Shaping a nanobody against a winged helix-turn-helix regulator

The target is a winged helix-turn-helix transcriptional regulator from Streptomyces.

Target sequence, possibly a single domain of the protein: MYATLGPQAARTFLAADTFDRDSPTRAVLGHVTNRWASLILAALTEGPYRYSALHHRIGGISQQMLSRNLKSLVGYGLVDRSKQANFPPHVTYTLTARGAELAEPLCALIHRVGAHAHELLQDQAESPTASKRHAPTSMTAEEGDPA

Starting nanobody, numbered sequentially and not by an antibody scheme: QVQLVESGGGLVQAGGSLRLSCAASGRTSSRYSMGWFRQAQGKEREFVATIYLNTGITYYTNSVKGRFTISRDDATNTVYLQMNSLKPEDTAIYYCAAGRPGFTYLIEKPSAYDYWGQGTQVTVSS

Co-folded model of the target and the binder:
């Protein structure tokens, strides 16, 4: 017996242009689902952030990549950049309503990835096409070394 | 779960000051926002102020900016609302609230908050 997909199954219709190389859907999808944009959107579901706090929250992001992705997300109206008039004025980044709408499925994806991450990485390292470097893993094994 | 207990309400003359406290017990998370709503007689509960516990970022409704200050004491798990230059229109029951309104467009919505105190009366006489 299949578990039903839940209330949103009837809403998983993809936009007609989803697979067109130059479509608006593909262009926006790339800016929303890239490694850093998805993490930025996910972090902002926790609440507002100042730039430096967001940089610290997302380990490994460079200032160049953070600034580039924030500018893109603000330009799409998914992130709001505003000054707070309290105590010293400061710039704060928050999700807009539309940004929150897109962040929800991204967080669900990230959650699912996290639940399987160790297994997926192990499977990749043991793939028959994994890069060598080398030395065999056993006497006559044909498996390559983990990448 | 989280329990919230307000204190510090009372009667004060216009122009005076009061400090409200909200002590939280139970498990709190740095991802909570804690804040204050108020309800005047015959009106809907309205947002006053909130503070995000992970970043310390604060928000205020326009009518209290410059007069009210929200703050917290991490050691005692307590949030304060310092109310200065009080006006008769600030008269209301003040409620402490905690939740994860995550998105700033939700901070003014009572439905975004999971836990509520019983309220404390603030009365400002002219």
């Amino acid at each position: 017996m299949y578990a039903t997909l839940g209330p949103q199954a009837a809403r998983t219709f993809l936009a007609a242009d989803t697979f067109d190389r130059d479509s608006p859907t593909r262009a926006v999808l790339g800016h929303v689902t890239n490694r850093w944009a998805s993490l930025i959107l996910a972090a902002l579901t926790e609440g507002p952030y100042r730039y430096s706090a967001l940089h610290h929250r997302i380990g490994g992001i460079s200032q160049q990549m953070l600034s580039r992705n924030l500018k893109s997300l603000v330009g799409y109206g998914l992130v709001d950049r505003s000054k707070q008039a309290n105590f010293p004025p400061h710039v704060t980044y928050t999700l807009t309503a539309r940004g929150a709408e897109l962040a929800e499925p991204l967080c669900a994806l990230i959650h699912r990835v996290g639940a399987h991450a160790h297994e997926l990485l192990q499977d990749q390292a043991e793939s028959p096409t994994a890069s060598k470097r080398h030395a065999p893993t056993s006497m006559t094994a044909e498996e390559g070394d983990p990448a | 779960q989280v329990q919230l207990v307000e204190s510090g309400g009372g009667l004060v003359q216009a122009g005076g000051s009061l400090r409200l406290s909200c002590a939280a017990s139970g498990r709190t998370s740095s991802r909570y926002s804690m804040g204050w709503f108020r309800q005047a007689q015959g009106k809907e509960r309205e947002f006053v102020a909130t503070i995000y516990l992970n970043t310390g970022i604060t928000y205020y409704t326009n009518s209290v900016k410059g007069r009210f200050t929200i703050s917290r004491d991490d050691a005692t798990n307590t949030v304060y609302l310092q109310m200065n230059s009080l006006k008769p229109e600030d008269t209301a029951i003040y409620y402490c609230a905690a939740g994860r309104p995550g998105f700033t467009y939700l901070i003014e919505k009572p439905s975004a908050y999971d836990y509520w105190g019983q309220g404390t009366q603030v009365t400002v006489s002219s």

All structures here are predicted, and every binding outcome is computed from them, not measured.

The first mutant carries G102→F + Y105→K, both in CDR3. Its predicted affinity declines from that of the starting design. Originally, binder G102 lies in glancing contact with target L44 to P48, while binder Y105 rests against target T96, A97 and A100. The mutant cannot be placed on the target with confidence, so its contacts are unknown. A phenyl ring may crowd the space beside the glycine, and lysine may be a poor substitute for a ring lying over small side chains, but the two effects cannot be separated.

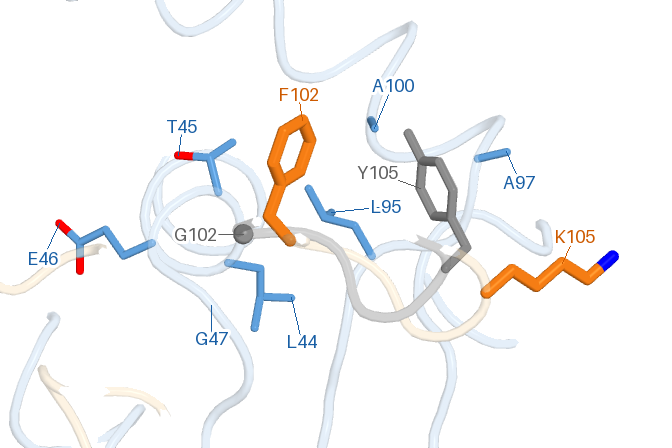
G102→F + Y105→K, with old side chains in gray, new ones in orange, and target L44 to G47, L95, A97 and A100 in blue. The close-ups each come from a single predicted structure, whose polar contacts are dashed; the discussion ignores those that don't recur across predictions.

In the Y59→Q + Y105→K mutant, the modelled interaction with the target is greatly weakened relative to the starting design. Binder Y59, in CDR2, originally contacts target P48 and Q84, so this pair removes a ring from each of two loops. No reliable binding arrangement emerges. The loss is larger than when Y105→K accompanies G102→F, which suggests that changing Y59 has a cost of its own.

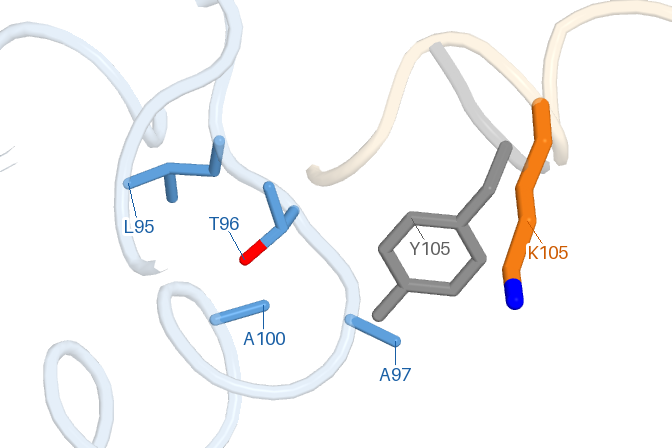
Y105→K beside target L95, T96, A97 and A100.

According to the prediction, the Y52→Q + Y105→Q mutant binds far worse than the starting design. Binder Y52, in CDR2, lies against G47 and P48 in a target loop. Glycine and proline offer a compact surface well suited to an aromatic face, much as the target alanines do for binder Y105. Flexible, polar glutamine probably covers such surfaces less well, although the mutant's position is too uncertain to show this.

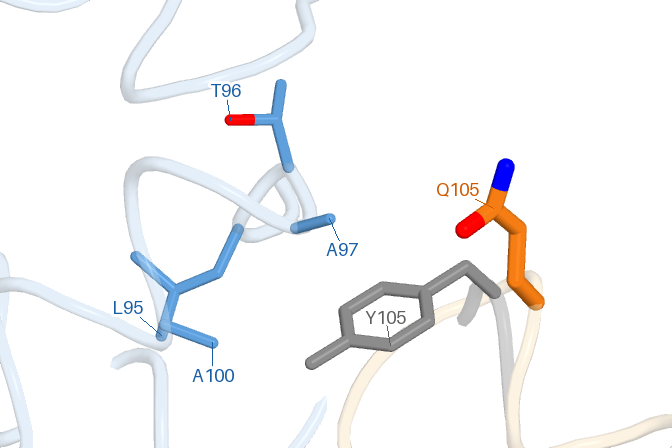
Y105→Q near target L95, T96, A97 and A100, with the mutant superimposed on the earlier design's pose.

Y59→S alone is expected to lower affinity sharply from the starting level. Serine keeps a hydroxyl group but lacks the ring with which tyrosine reaches target P48 and Q84, and the nanobody no longer takes up a well-defined position. Here the loss belongs to a single substitution, and reduced size and reach are a plausible cause.

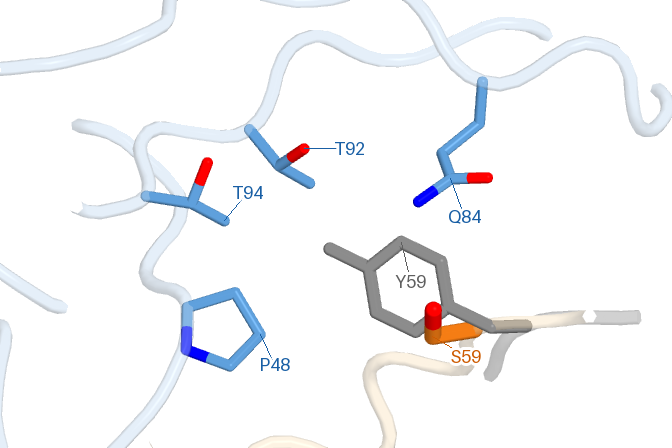
Y59→S with target P48, Q84, T92 and T94.

For Y59→F + G102→H, predicted affinity shows a steep decline from the starting design. Phenylalanine retains the ring that meets target P48 and Q84 and gives up only the hydroxyl, whereas histidine adds bulk where binder G102 skims the target around T45 to G47. The resulting complex is uncertain. Crowding at position 102 is a reasonable suspicion, but the missing hydroxyl could matter as well.

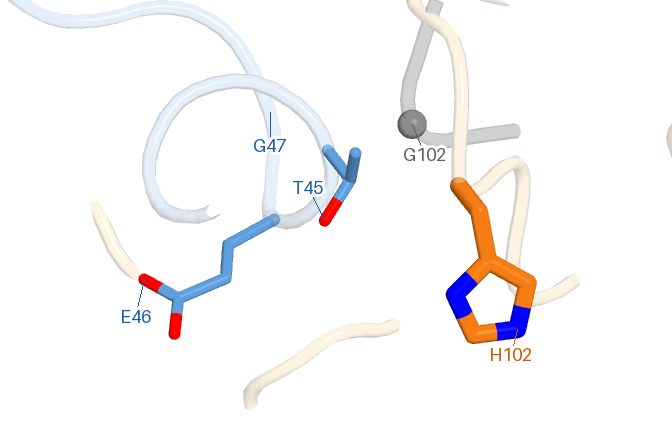
G102→H beside target T45, E46 and G47.

With Y52→L + Y59→V, the computed interaction is much weaker than in the starting design. Both binder tyrosines touch target P48, with Y52 also meeting target G47 and Y59 meeting target Q84. Their replacements are hydrophobic but smaller and branched, and they yield no dependable model of the complex. Hydrophobicity alone appears insufficient at one or both positions.

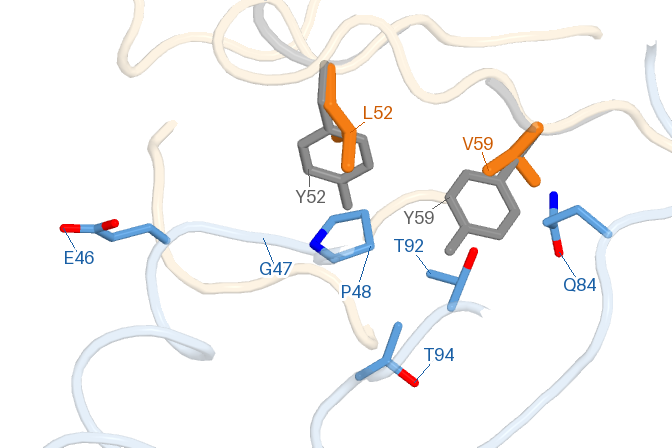
Y52→L + Y59→V near target E46 to P48, Q84, T92 and T94, with the mutant superimposed on the earlier design's pose.

The I57→A mutant is predicted to bind far worse than the starting design. Binder I57, in CDR2, fits against target P48, Y49 and R50, and once it is trimmed to a methyl group the binding mode becomes unclear. The likely explanation is that this stretch of the target loop needs a larger nonpolar side chain to cover it.

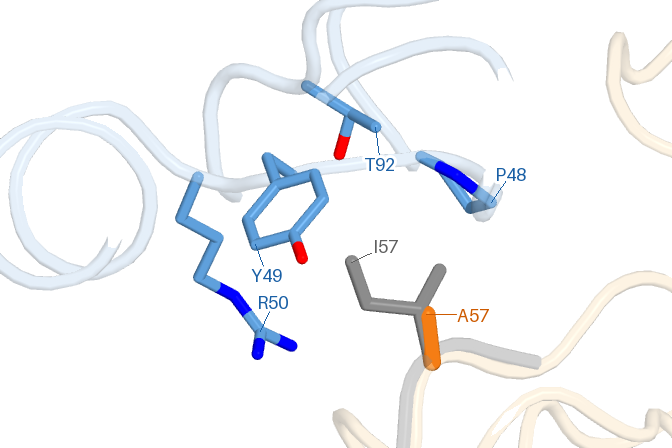
I57→A near target P48, Y49, R50 and T92, with the mutant overlaid on the earlier design's pose.

F103→L + Y105→K in the binder is expected to lower affinity, so the starting design remains the best design so far. Binder F103 sits among target T45, L95 and A100, where helical residues meet a strand, and binder Y105 covers the adjoining patch at target T96, A97 and A100. The mutant loses both rings and has no trustworthy placement. Poorer coverage of this largely nonpolar surface would explain the result, though neither substitution is tested alone.

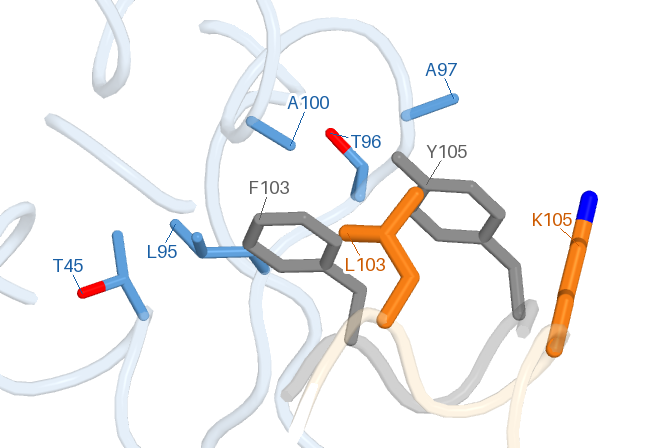
F103→L + Y105→K with target T45, L95, T96, A97 and A100.

For R31→Y + Y32→K, in CDR1, predicted affinity improves over the starting design. Binder R31 forms a salt bridge with target E46 but also lies near the like charge of target R57, while binder Y32 has no consistent contact. Afterwards, Y31 has no consistent contact and K32 lightly brushes target E46. Moving the positive charge along by one residue may keep some attraction to E46 while easing repulsion from R57. A salt bridge is thus best judged together with the charges around it. Both substitutions are carried forward, and the gain belongs to the pair.

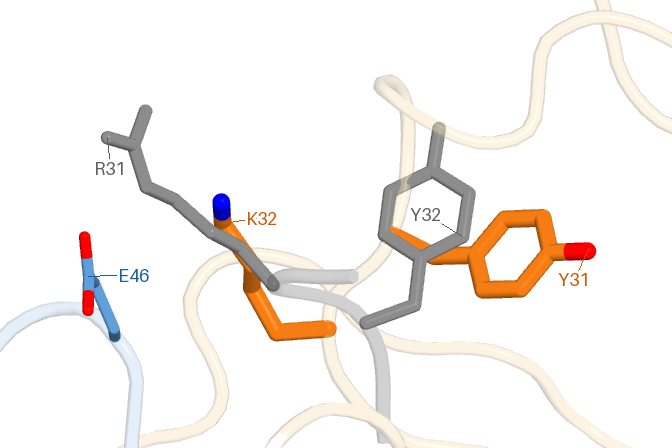
R31→Y + Y32→K beside target E46, with the old binder superimposed on the new pose.

In the G99→S mutant, the modelled interaction is strengthened relative to the best design so far. Neither glycine nor serine at this CDR3 position makes a lasting contact with the target, so the contacts do not explain the gain. Serine permits fewer backbone conformations and might steady the loop, but that is conjecture. S99 is kept alongside Y31 and K32.

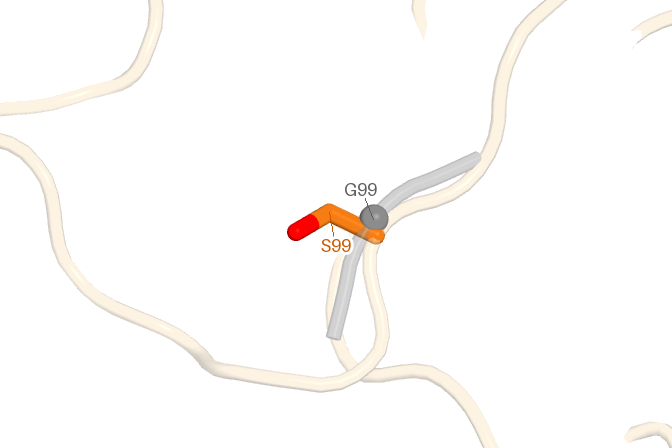
G99→S, with no target residue near enough to be drawn.

According to the prediction, the Y52→W mutant binds far worse than the best design so far. Tyrosine here lies against target G47 and P48, whereas tryptophan leaves the complex poorly defined. Since both are aromatic, size or shape is the probable difficulty: the fused rings may not fit so close to the target backbone.

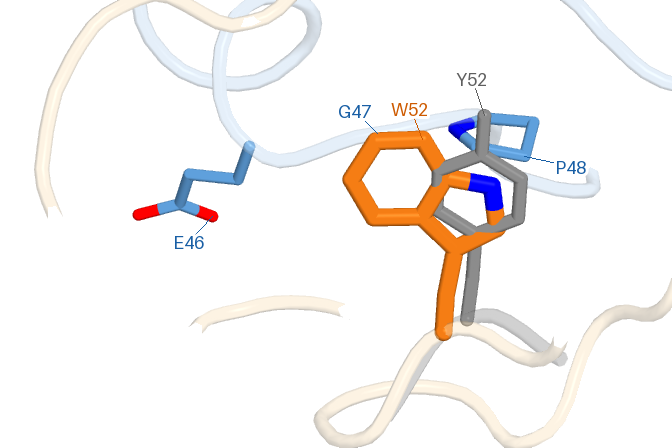
Y52→W beside target E46, G47 and P48.

Y52→F + G56→D, both in CDR2, is expected to raise affinity above that of the best design so far. Binder F52 keeps the contacts with target G47 and P48, so these do not need the tyrosine hydroxyl. Binder D56, like the glycine before it, has no persistent partner on the target. The contact changes occur nearby: binder N54 now lies against target E46 and G47 and hydrogen bonds to the G47 backbone, while binder Y59 loses touch with target P48. The loop seems to settle into a more favorable fit, though either substitution could be responsible. Both are carried forward.

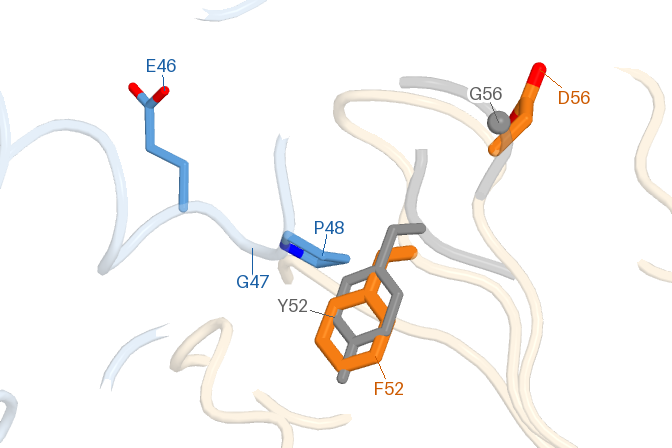
Y52→F + G56→D with target E46, G47 and P48.

For F52→M + F103→R, predicted affinity falls far below that of the best design so far. Methionine replaces the flat ring over target G47 and P48 with a flexible chain, and arginine brings a charge to the position facing target T45, L95 and A100. Either change could be costly, and the modelled complex is too uncertain to distinguish them.

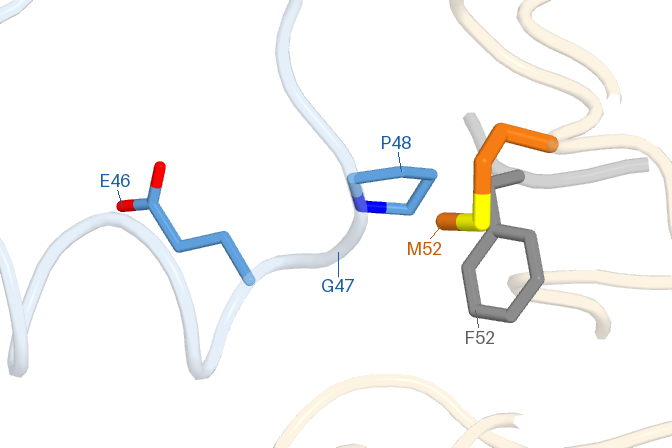
F52→M beside target E46, G47 and P48.

In the Y31→I mutant, the computed interaction is preserved at about the level of the best design so far. Neither side chain engages the target in a sustained way. This tolerance suggests that the earlier CDR1 gain does not depend on tyrosine in particular. With no advantage to isoleucine, Y31 stays.

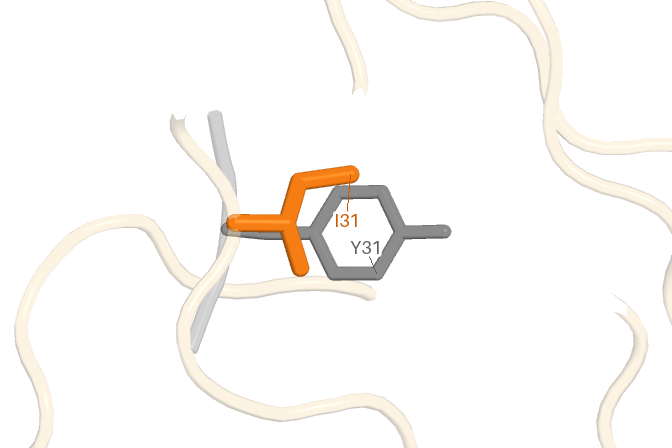
Y31→I, with no target residue close enough to be shown.

The G102→R + F103→P mutant is predicted to bind far worse than the best design so far. In that design, binder G102 forms a backbone-to-backbone hydrogen bond with target T45, and R102 retains it. Binder P103 still touches target L95 and A100 but lacks the phenylalanine's contact with T45. The disturbance reaches the other loops: binder K32 and N54 both part from target E46, and N54 loses its hydrogen bond to the backbone of target G47. A new hydrogen bond from N54 to target Y49 and a restored contact between binder Y59 and target P48 evidently do not compensate. The bulk of arginine, the small constrained ring of proline, or both may shift how the nanobody sits.

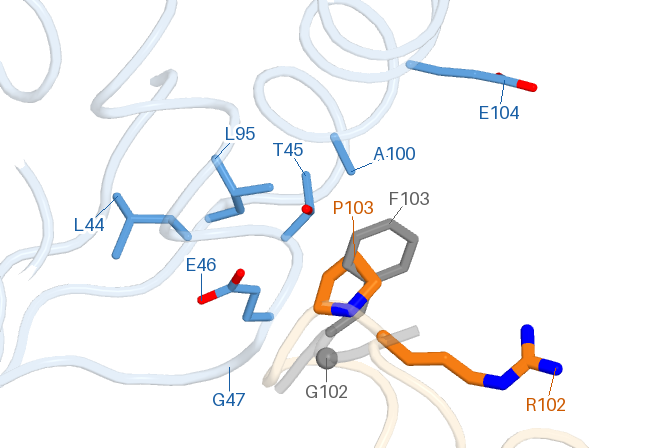
G102→R + F103→P with target L44 to G47, L95, A100 and E104.

F52→Y + F103→K in the binder is expected to lower affinity greatly relative to the best design so far. The substitutions restore a hydroxyl to the ring at target G47 and P48 and replace the ring at target T45, L95 and A100 with a charged chain, and no convincing complex results. Because tyrosine serves at position 52 in earlier designs, lysine is the likelier main cause, although the reversion may also undo some of the earlier CDR2 gain.

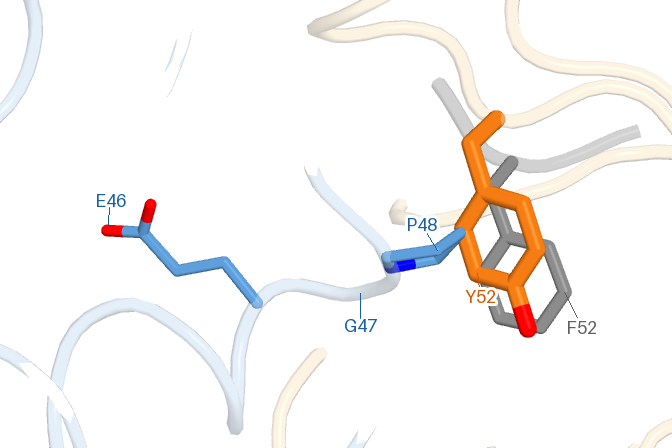
F52→Y beside target E46, G47 and P48.

The best design overall carries R31→Y + Y32→K + Y52→F + G56→D + G99→S. It is predicted to bind far better than the starting nanobody, and its interface is modelled with confidence.

Final sequence: QVQLVESGGGLVQAGGSLRLSCAASGRTSSYKSMGWFRQAQGKEREFVATIFLNTDITYYTNSVKGRFTISRDDATNTVYLQMNSLKPEDTAIYYCAASRPGFTYLIEKPSAYDYWGQGTQVTVSS

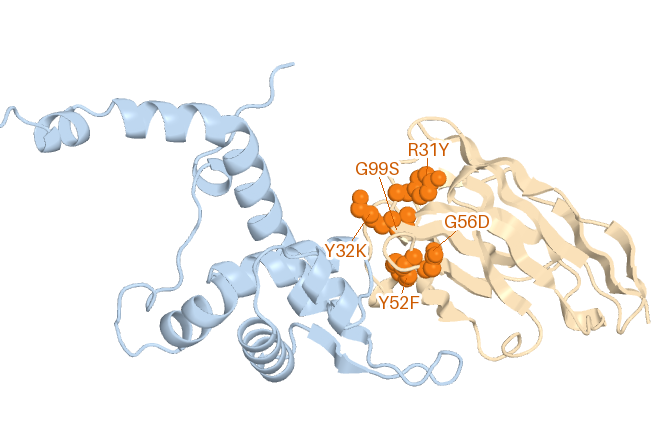
The whole final complex, with the target in pale blue, the binder in pale orange and the side chains that differ from the start as orange spheres.

The predictions favor a binder that covers two neighboring surfaces of this target. The first is the target loop from G47 to R50, which CDR2 holds. Binder position 52 suits a single aromatic ring, with phenylalanine in the best design and tryptophan strongly disfavored, and position 57 suits the nonpolar bulk of isoleucine over alanine. Short polar side chains complete the fit: binder N54 hydrogen bonds to the backbone of target G47 and P48, and binder T55 to that of P48. Binder Y59 is not among the final contacts, but its replacement by serine is costly in the starting design, so it is prudent to keep.

The second surface comprises target T45, T94 to A97 and A100, and CDR3 covers it. Binder G102 makes the backbone hydrogen bond to target T45, binder T104 spans target P48 and T94, and binder F103 and Y105 supply aromatic faces. Every mutant that enlarges G102 or replaces either ring is predicted to bind worse, although each also carries a second substitution.

At the edge of the interface, the predictions favor a positive charge at binder position 32, next to target E46, together with an uncharged residue at 31. They also favor serine at 99 for reasons the contacts do not reveal, and accept aspartate at 56 alongside F52. The changes to avoid are those that shrink the central side chains, add bulk against the target backbone, or put charged or flexible polar groups in place of the aromatic rings.